Shaping a minibinder against a cyclic nucleotide-binding domain

The surface this binder covers is mostly helical, with hydrophobic patches among charged side chains and a few strands along one side. It belongs to a cyclic nucleotide-binding domain-containing protein from Rhodospirillales. The binder has 63 residues and lays two helices against it. Every structure and binding effect described here is computed, not measured.

Target sequence: MMGSEKSTAEKIADELLRASSNEDEQRASGPEQSEKHPFPKKVFEANQKIFDENDVADTAYILSSGAVDIRIGTLGDTPRLLTTIKVGDVFGELALLEERSHNAAAITTERSEVLEIPRKEFLNRLGASDLVMKTVVVHLSRRLSETTIELEELRKARWDG

Starting binder: MPIADMTPDQRLARFDRRFGAEAREALAELRRQGAAPLDVAIAKSIFRGVHLELRLELEEALS

Predicted starting complex, target first:
């Protein structure tokens, strides 16, 4: 059934394979039985940390099955859930972009499988996409400008009062 | 309702709605222009990360 709709995770995996290889003819798999993805799939059981706050960030991830929570305060007494990662989502990338340690923990809530994208491959892909960069920059700039004004107003009111 | 009359929860909800709408618009634009699924997923992740960071800043300022 070649007409089946691929999942988002499968589409992303295919794209990563294409970007890493670009030798379709040279990589013809005549006698070779195994297909090798450029990025390994890793399995985590429920309630395992994929990364924690202040961990060195050298990998981004794609969730291919399962569920992952993003939490802060995991090193203290009152951890807080910020959001839940859905299948097909990329996560862990912001620390790579900002060249900083992770500022949140990623914790599985059920048995999960992820694709690991090394820092170098992730940044190379992003740097090759002018469309993504332009679109993200324009829309984030609007949100940053509006939010900065609101924050300044709130902090001024606290200062004056 | 003017923003000055909003409770902290109402301000946060307004922020989430406005940021979310902008992110959705950006992702739709990327899709219309033929962005690869990975590029859309990367953009979505960046919007989510910035959204969460700014939300925490706003929560602190409202506390």
């Amino acid at each position: 059934m070649m007409g089946s709709e691929k999942s988002t995770a499968e589409k992303i995996a295919d794209e990563l394979l294409r970007a890493s290889s670009n030798e379709d003819e040279q990589r013809a798999s005549g006698p070779e039985q195994s297909e090798k993805h450029p990025f390994p799939k890793k399995v985590f059981e429920a309630n395992q940390k994929i990364f924690d706050e202040n961990d060195v960030a050298d990998t981004a991830y794609i969730l291919s099955s399962g569920a992952v929570d993003i939490r802060i305060g995991t090193l203290g007494d009152t951890p807080r859930l910020l959001t839940t990662i859905k299948v097909g989502d990329v996560f862990g990338e912001l620390a790579l972009l900002e060249e900083r340690s992770h500022n949140a923990a990623a914790i599985t809530t059920e048995r999960s499988e992820v694709l690991e994208i090394p820092r170098k491959e992730f940044l190379n892909r992003l740097g090759a996409s002018d469309l993504v960069m332009k679109t993200v920059v324009v829309h984030l700039s609007r949100r940053l400008s509006e939010t900065t004004i609101e924050l300044e107003e709130l902090r001024k009111a606290r200062w004056d009062g | 309702m003017p923003i000055a009359d909003m409770t902290p929860d109402q301000r946060l909800a307004r922020f989430d709605r406005r940021f979310g709408a902008e992110a959705r618009e950006a992702l739709a634009e990327l899709r219309r222009q033929g962005a690869a699924p990975l590029d859309v997923a990367i953009a979505k992740s960046i919007f989510r990360g910035v959204h969460l960071e700014l939300r925490l800043e706003l929560e602190e300022a409202l506390s």

Each trial edits the reference, meaning the best binder so far, and is compared with it.

1. Q: Binder Asp39, in the second helix, forms a salt bridge with target Arg125 and rests on Val132. Suppose we change Asp39 to Asn and claim that variant and reference bind about equally. True or false? A: False; the variant is predicted to bind worse. Asn still touches Val132, but the bridge goes, as does binder Ser45's hydrogen bond to the backbone of target Val90. The shape is nearly the same, so the missing charge is the likely cause.

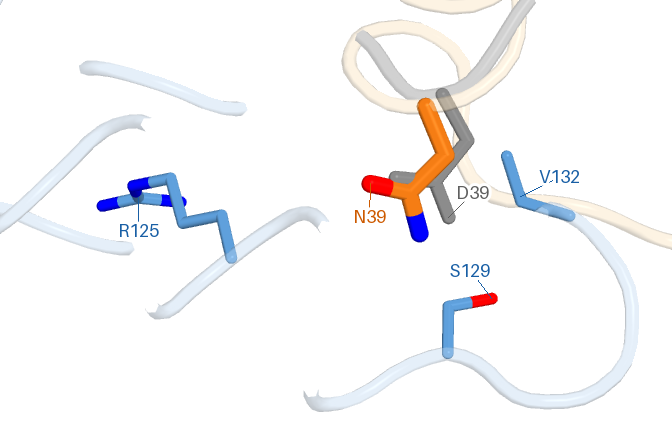
Asp39 to Asn beside target Arg125, Ser129 and Val132, with the old side chain gray, the new one orange and the target's residues blue. Each close-up shows one of several predicted models, with close polar atoms joined by dashes; only those that persist from model to model count as bonds in the text.

2. Q: In the first helix, Ala26 lies against target His139 and Gln33 against Leu131. How would Ala26 to Val with Gln33 to Arg change engagement? A: Predicted engagement weakens sharply. Val only grazes target Thr135 and Arg grazes Ala13, while binder Glu22, Arg11 and Phe15 lose contacts. Added bulk may unseat the helix, though neither edit can be blamed alone.

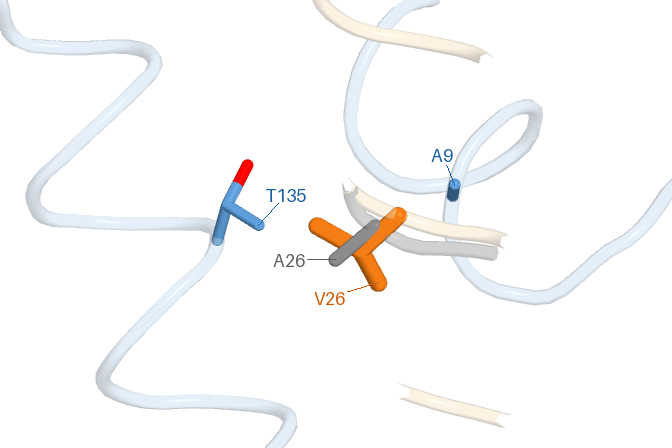
Ala26 to Val near target Ala9 and Thr135, with the old binder laid onto the new pose.

3. Q: Lys44, in the second helix, pairs with target Asp89. True or false: Lys44 to Phe would boost affinity. A: False; predicted affinity stays about level. The ring only brushes Asp89, and binder Ser45 and Arg48 each give up a contact. This salt bridge seems dispensable, perhaps because Arg48 also pairs with Asp89.

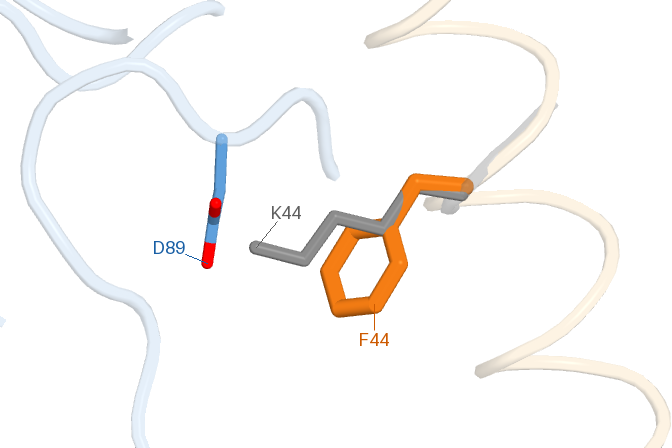
Lys44 to Phe beside target Asp89.

4. Q: Glu22, in the first helix, hydrogen-bonds to target His139 and forms salt bridges with Arg142 and Arg143. Does Glu22 to Ala disrupt association? A: Yes, the modelled association suffers. Ala merely touches Arg143, and binder Arg11 and Phe15 lose their hold on target Glu150 and Thr147. An acid facing this basic cluster probably anchors the helix.

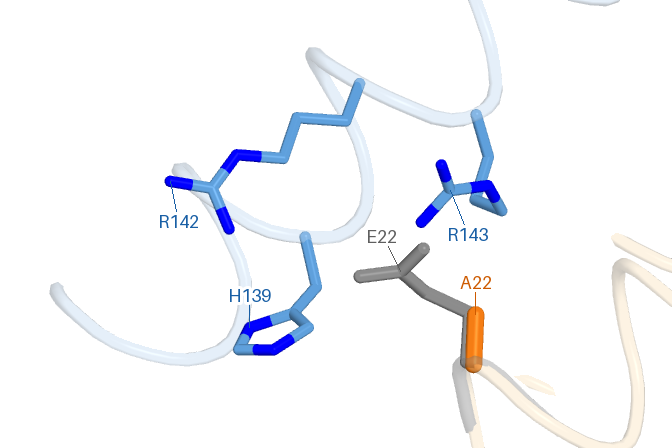
Glu22 to Ala near target His139, Arg142 and Arg143.

5. Q: Take the same residue, with the same ties to target His139, Arg142 and Arg143. Can you tell me whether Glu22 to Asn loses or gains affinity? A: It loses predicted affinity. Asn keeps only a contact with Arg143, and binder Glu29 also loses its hydrogen bond to His139. Polarity without charge appears insufficient here.

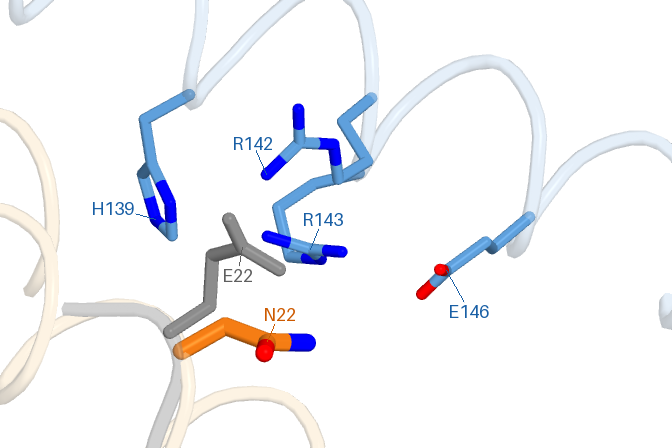
Glu22 to Asn near target His139, Arg142, Arg143 and Glu146.

6. Q: Ala35, in the loop between the helices, just reaches target Leu131. The claim is that changing Ala35 to Val leaves binding about equal. True or false? A: False; predicted binding improves, and Val35 enters the reference. It nestles against target Leu131 and Val132. Covering this hydrophobic patch apparently outweighs the contacts that binder Asp39, Ser45 and Arg48 lose with Val132, Val90 and Asp89, respectively.

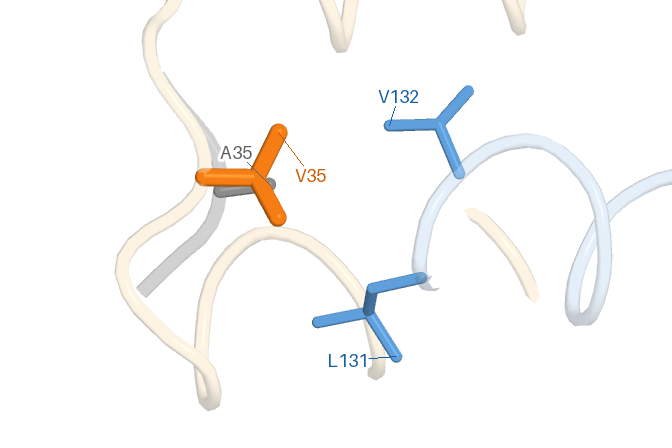
Ala35 to Val beside target Leu131 and Val132.

7. Q: Arg31, in the first helix, has no lasting target contact, while Glu59, in the second, pairs with target Arg80. How would Arg31 to His with Glu59 to Trp affect engagement? A: It becomes far weaker in the prediction. Neither new residue settles on the target, and binder Glu22 loses His139, although Arg48 regains Asp89. The lost Arg80 bridge is a plausible cause, but the edits are not tested separately.

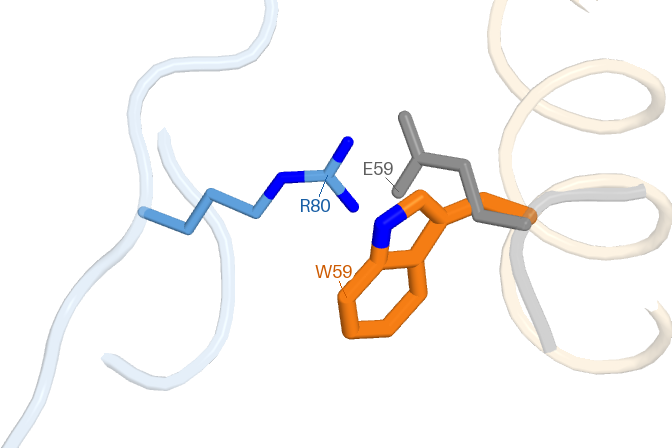
Glu59 to Trp near target Arg80.

8. Q: Arg18, in the first helix, pairs with target Glu146 but sits near the like-charged Arg143, and Ala26 touches His139. True or false: Arg18 to Leu with Ala26 to Glu would raise affinity. A: False; predicted affinity falls. Leu finds no stable partner. Glu26 reaches target Thr135 and His139, but binder Glu22 loses its grip on His139. Crowding near the histidine, the lost Glu146 bridge, or both could be responsible.

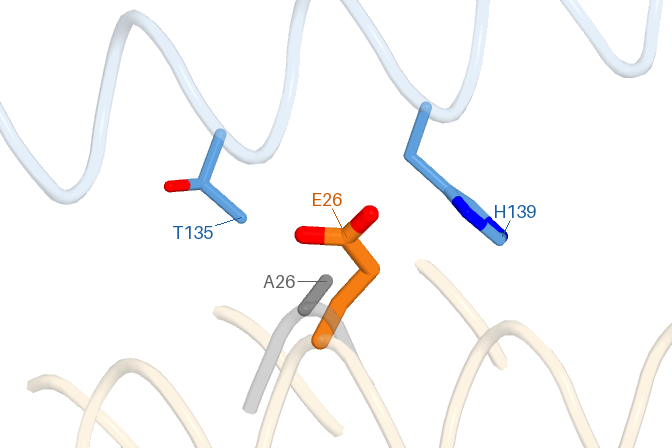
Ala26 to Glu beside target Thr135 and His139.

9. Q: Leu52, in the second helix, rests on Leu82 and Thr83 in a target strand. Does Leu52 to Ile disturb association? A: No, predicted association is about the same. Ile keeps both partners, although binder Glu53 and Leu56 lose touch with target Asn103 and Ile72. Either hydrophobic shape seems to serve, and Leu stays.

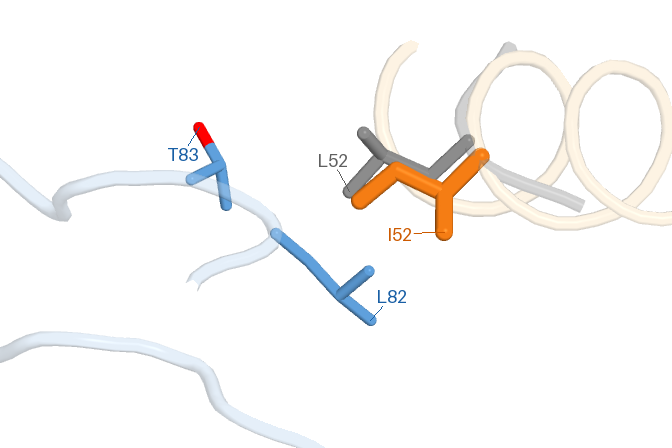
Leu52 to Ile beside target Leu82 and Thr83.

10. Q: Gly49, midway along the second helix, makes faint contact with target Leu94. Would you say Gly49 to Ser loses or gains affinity? A: It gains predicted affinity, and Ser49 joins the reference. Ser fits against Leu94 and hydrogen-bonds to target Glu93. It probably fills a small gap while giving the acid a partner, and it may also steady the helix.

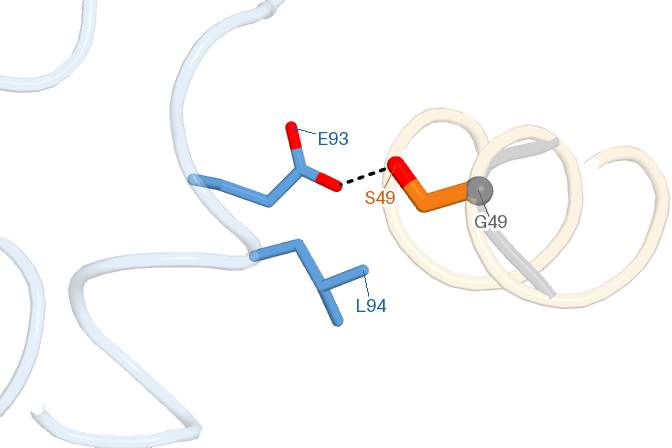
Gly49 to Ser beside target Glu93 and Leu94.

11. Q: Ser49 now touches target Glu93 and Leu94, and its neighbour Val50 lies on Leu140. Suppose we claim that Ser49 to Ile with Val50 to Gln binds about as well as the reference. True or false? A: False; predicted binding is far worse, and no reliable binding arrangement emerges. Ile may be too large and Gln too polar for its hydrophobic neighbour, but without a trustworthy structure both ideas are conjecture.

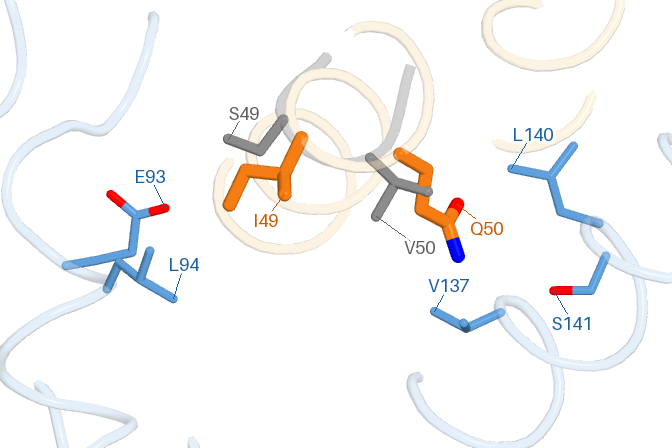
Ser49 to Ile and Val50 to Gln, with target Glu93, Leu94, Val137, Leu140 and Ser141.

12. Q: Glu22 holds target His139, Arg142 and Arg143, and Gln33 leans on Leu131. What would Glu22 to Asp with Gln33 to Gly do to engagement? A: Predicted engagement is essentially unchanged, so the reference stands. Asp loses Arg142 but keeps the His139 hydrogen bond and Arg143 salt bridge, while Gly scarcely reaches Leu131. Set beside the Asn result, this suggests that charge matters more than length at position 22.

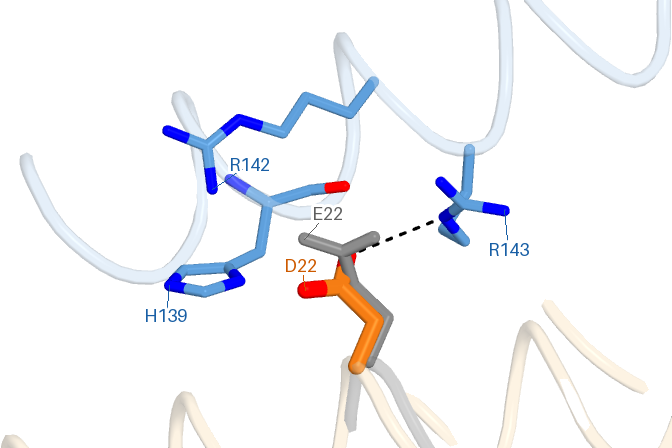
Glu22 to Asp near target His139, Arg142 and Arg143.

13. Q: Arg14, in the first helix, skims target Glu146 and Glu150. True or false: Arg14 to Asn would increase affinity. A: False; predicted affinity holds about level. Asn makes no persistent contact, and the glancing ones it replaces probably contribute little.

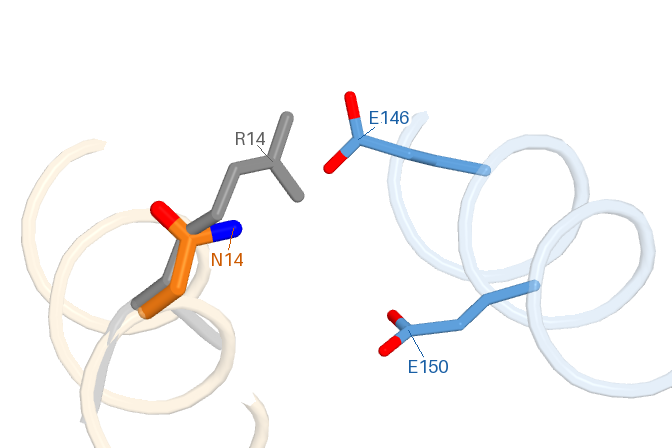
Arg14 to Asn near target Glu146 and Glu150.

14. Q: Arg11, early in the first helix, pairs with target Glu150, and Glu22 holds His139, Arg142 and Arg143. Does Arg11 to Gln with Glu22 to Leu disrupt association? A: Yes, association is predicted to weaken. Gln has no regular partner, and Leu only touches Arg143. Binder Arg14 takes over Glu150, but Phe15 and Leu54 leave target Thr147. The result fits a need for acid at position 22, though Gln11 may contribute.

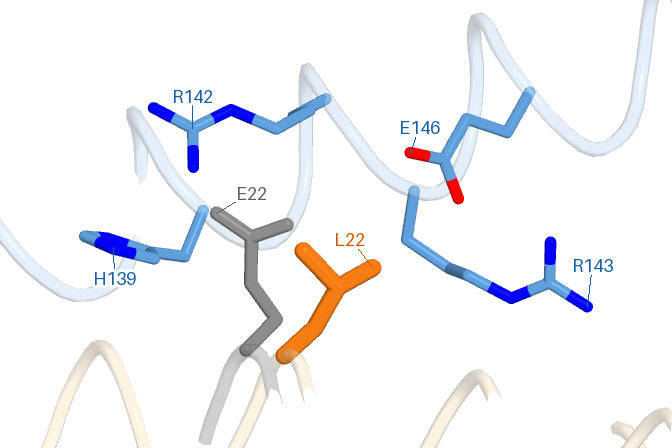
Glu22 to Leu near target His139, Arg142, Arg143 and Glu146.

15. Q: Ala61, at the end of the second helix, touches target Leu154. Can you tell me whether Ala61 to Leu loses or gains affinity? A: Neither, according to the prediction, so Ala stays. Leu spreads over target Leu151, Leu154 and Arg155, its backbone hydrogen-bonds to Arg158, and binder Arg14 pairs with Glu146. The contacts do not explain why these additions bring no clear gain.

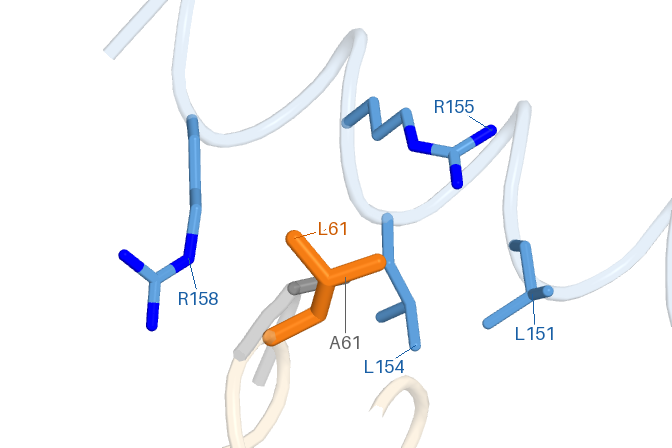
Ala61 to Leu beside target Leu151, Leu154, Arg155 and Arg158.

16. Q: Ser49 bonds to target Glu93 and touches Leu94, while Ala61 meets Leu154. The claim is that Ser49 to Ala with Ala61 to Gly leaves binding about equal. True or false? A: False; the variant is predicted to bind worse. Ala49 keeps Leu94 but cannot bond to Glu93. Gly61 trades Leu154 for a backbone hydrogen bond to Arg158, and binder Glu57 lets go of target Leu151 and Arg155. The missing hydroxyl, a looser helix end, or both may account for it.

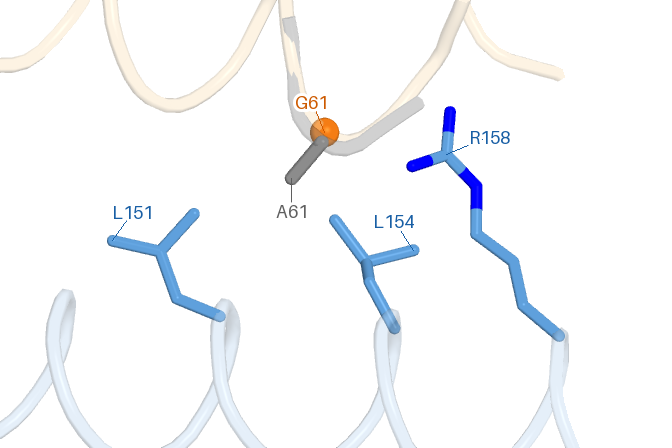
Ala61 to Gly near target Leu151, Leu154 and Arg158.

17. Q: Neither Arg32 in the first helix nor His51 in the second keeps in touch with the target. How would Arg32 to Ala with His51 to Lys change engagement? A: Predicted engagement strengthens, and both edits pass into the reference. Neither new residue makes a lasting contact, although binder Arg14 gains a salt bridge to target Glu146. That bridge also appears in trial 15 without benefit, so the contacts leave this gain unexplained, and neither edit can take sole credit.

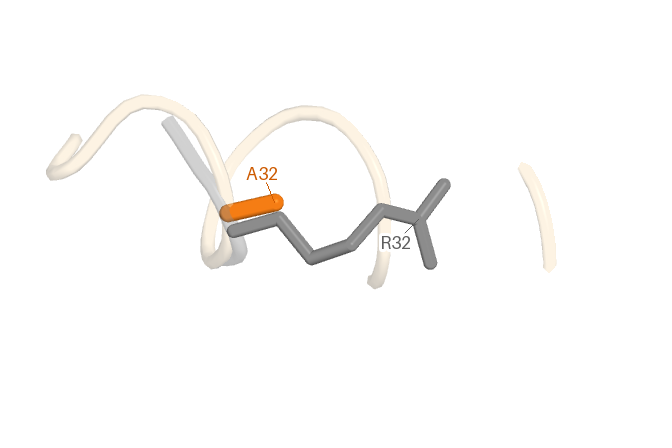
Arg32 to Ala, with no target residue close enough to be drawn.

18. Q: Glu22 again holds target His139, Arg142 and Arg143, and Glu59 pairs with Arg80. True or false: Glu22 to Ala with Glu59 to Asp would boost affinity. A: False; predicted affinity drops steeply. Asp59 keeps the Arg80 bridge, but Ala22 only touches Arg143, and binder Glu25 leaves His139. Ala22 is the likelier cause, since it hurts on its own in trial 4, though the larger drop here may also involve Asp59.

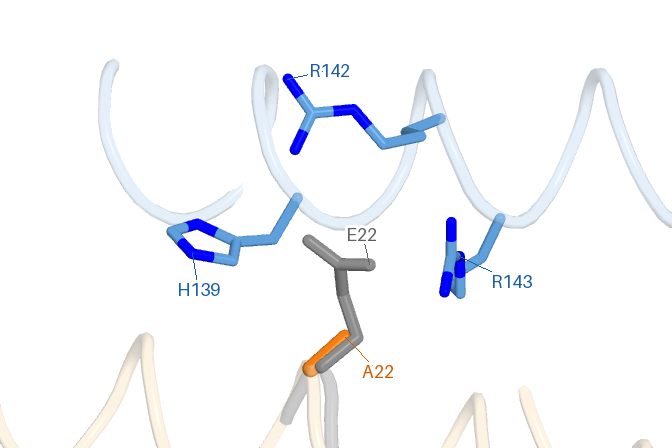
Glu22 to Ala near target His139, Arg142 and Arg143.

The best design overall comes from trial 17 and carries Arg32 to Ala, Ala35 to Val, Gly49 to Ser and His51 to Lys. It is predicted to bind far better than the starting binder, with a confidently modelled interface.

Final binder: MPIADMTPDQRLARFDRRFGAEAREALAELRAQGVAPLDVAIAKSIFRSVKLELRLELEEALS

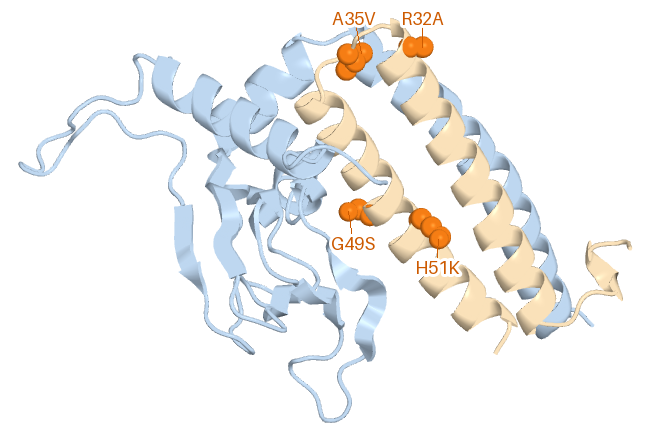
The whole final complex, with the target pale blue, the binder pale orange and side chains that differ from the start as orange spheres.

So what does this target want? The predictions favor an acid at binder position 22, Glu or Asp, facing target His139 and Arg143, and Asp at 39 against Arg125. They favor Val at 35 on the Leu131 patch and a small hydrogen-bond donor, Ser, at 49 beside Glu93 and Leu94. Ala32 and Lys51 help as a pair, for unclear reasons.

Hydrophobic side chains carry much of the remaining modelled interface. Binder Leu30, Ile42, Ile46, Phe47 and Val50 cover target residues including Leu97, Phe122, Val132, Val136 and Leu140, while Leu52 and Leu56 meet the strands around Leu82. Most are never edited, so their importance is inferred from the structure. Positions 14, 44, 52 and 61 each tolerate the single substitution tried.

Above all, the predictions argue against removing the negative charge at 22 or 39. With less certainty, because the edits come in pairs, they argue against larger residues at 26, Ile49 with Gln50, Ala49 with Gly61, and giving up the salt bridge between binder Glu59 and target Arg80.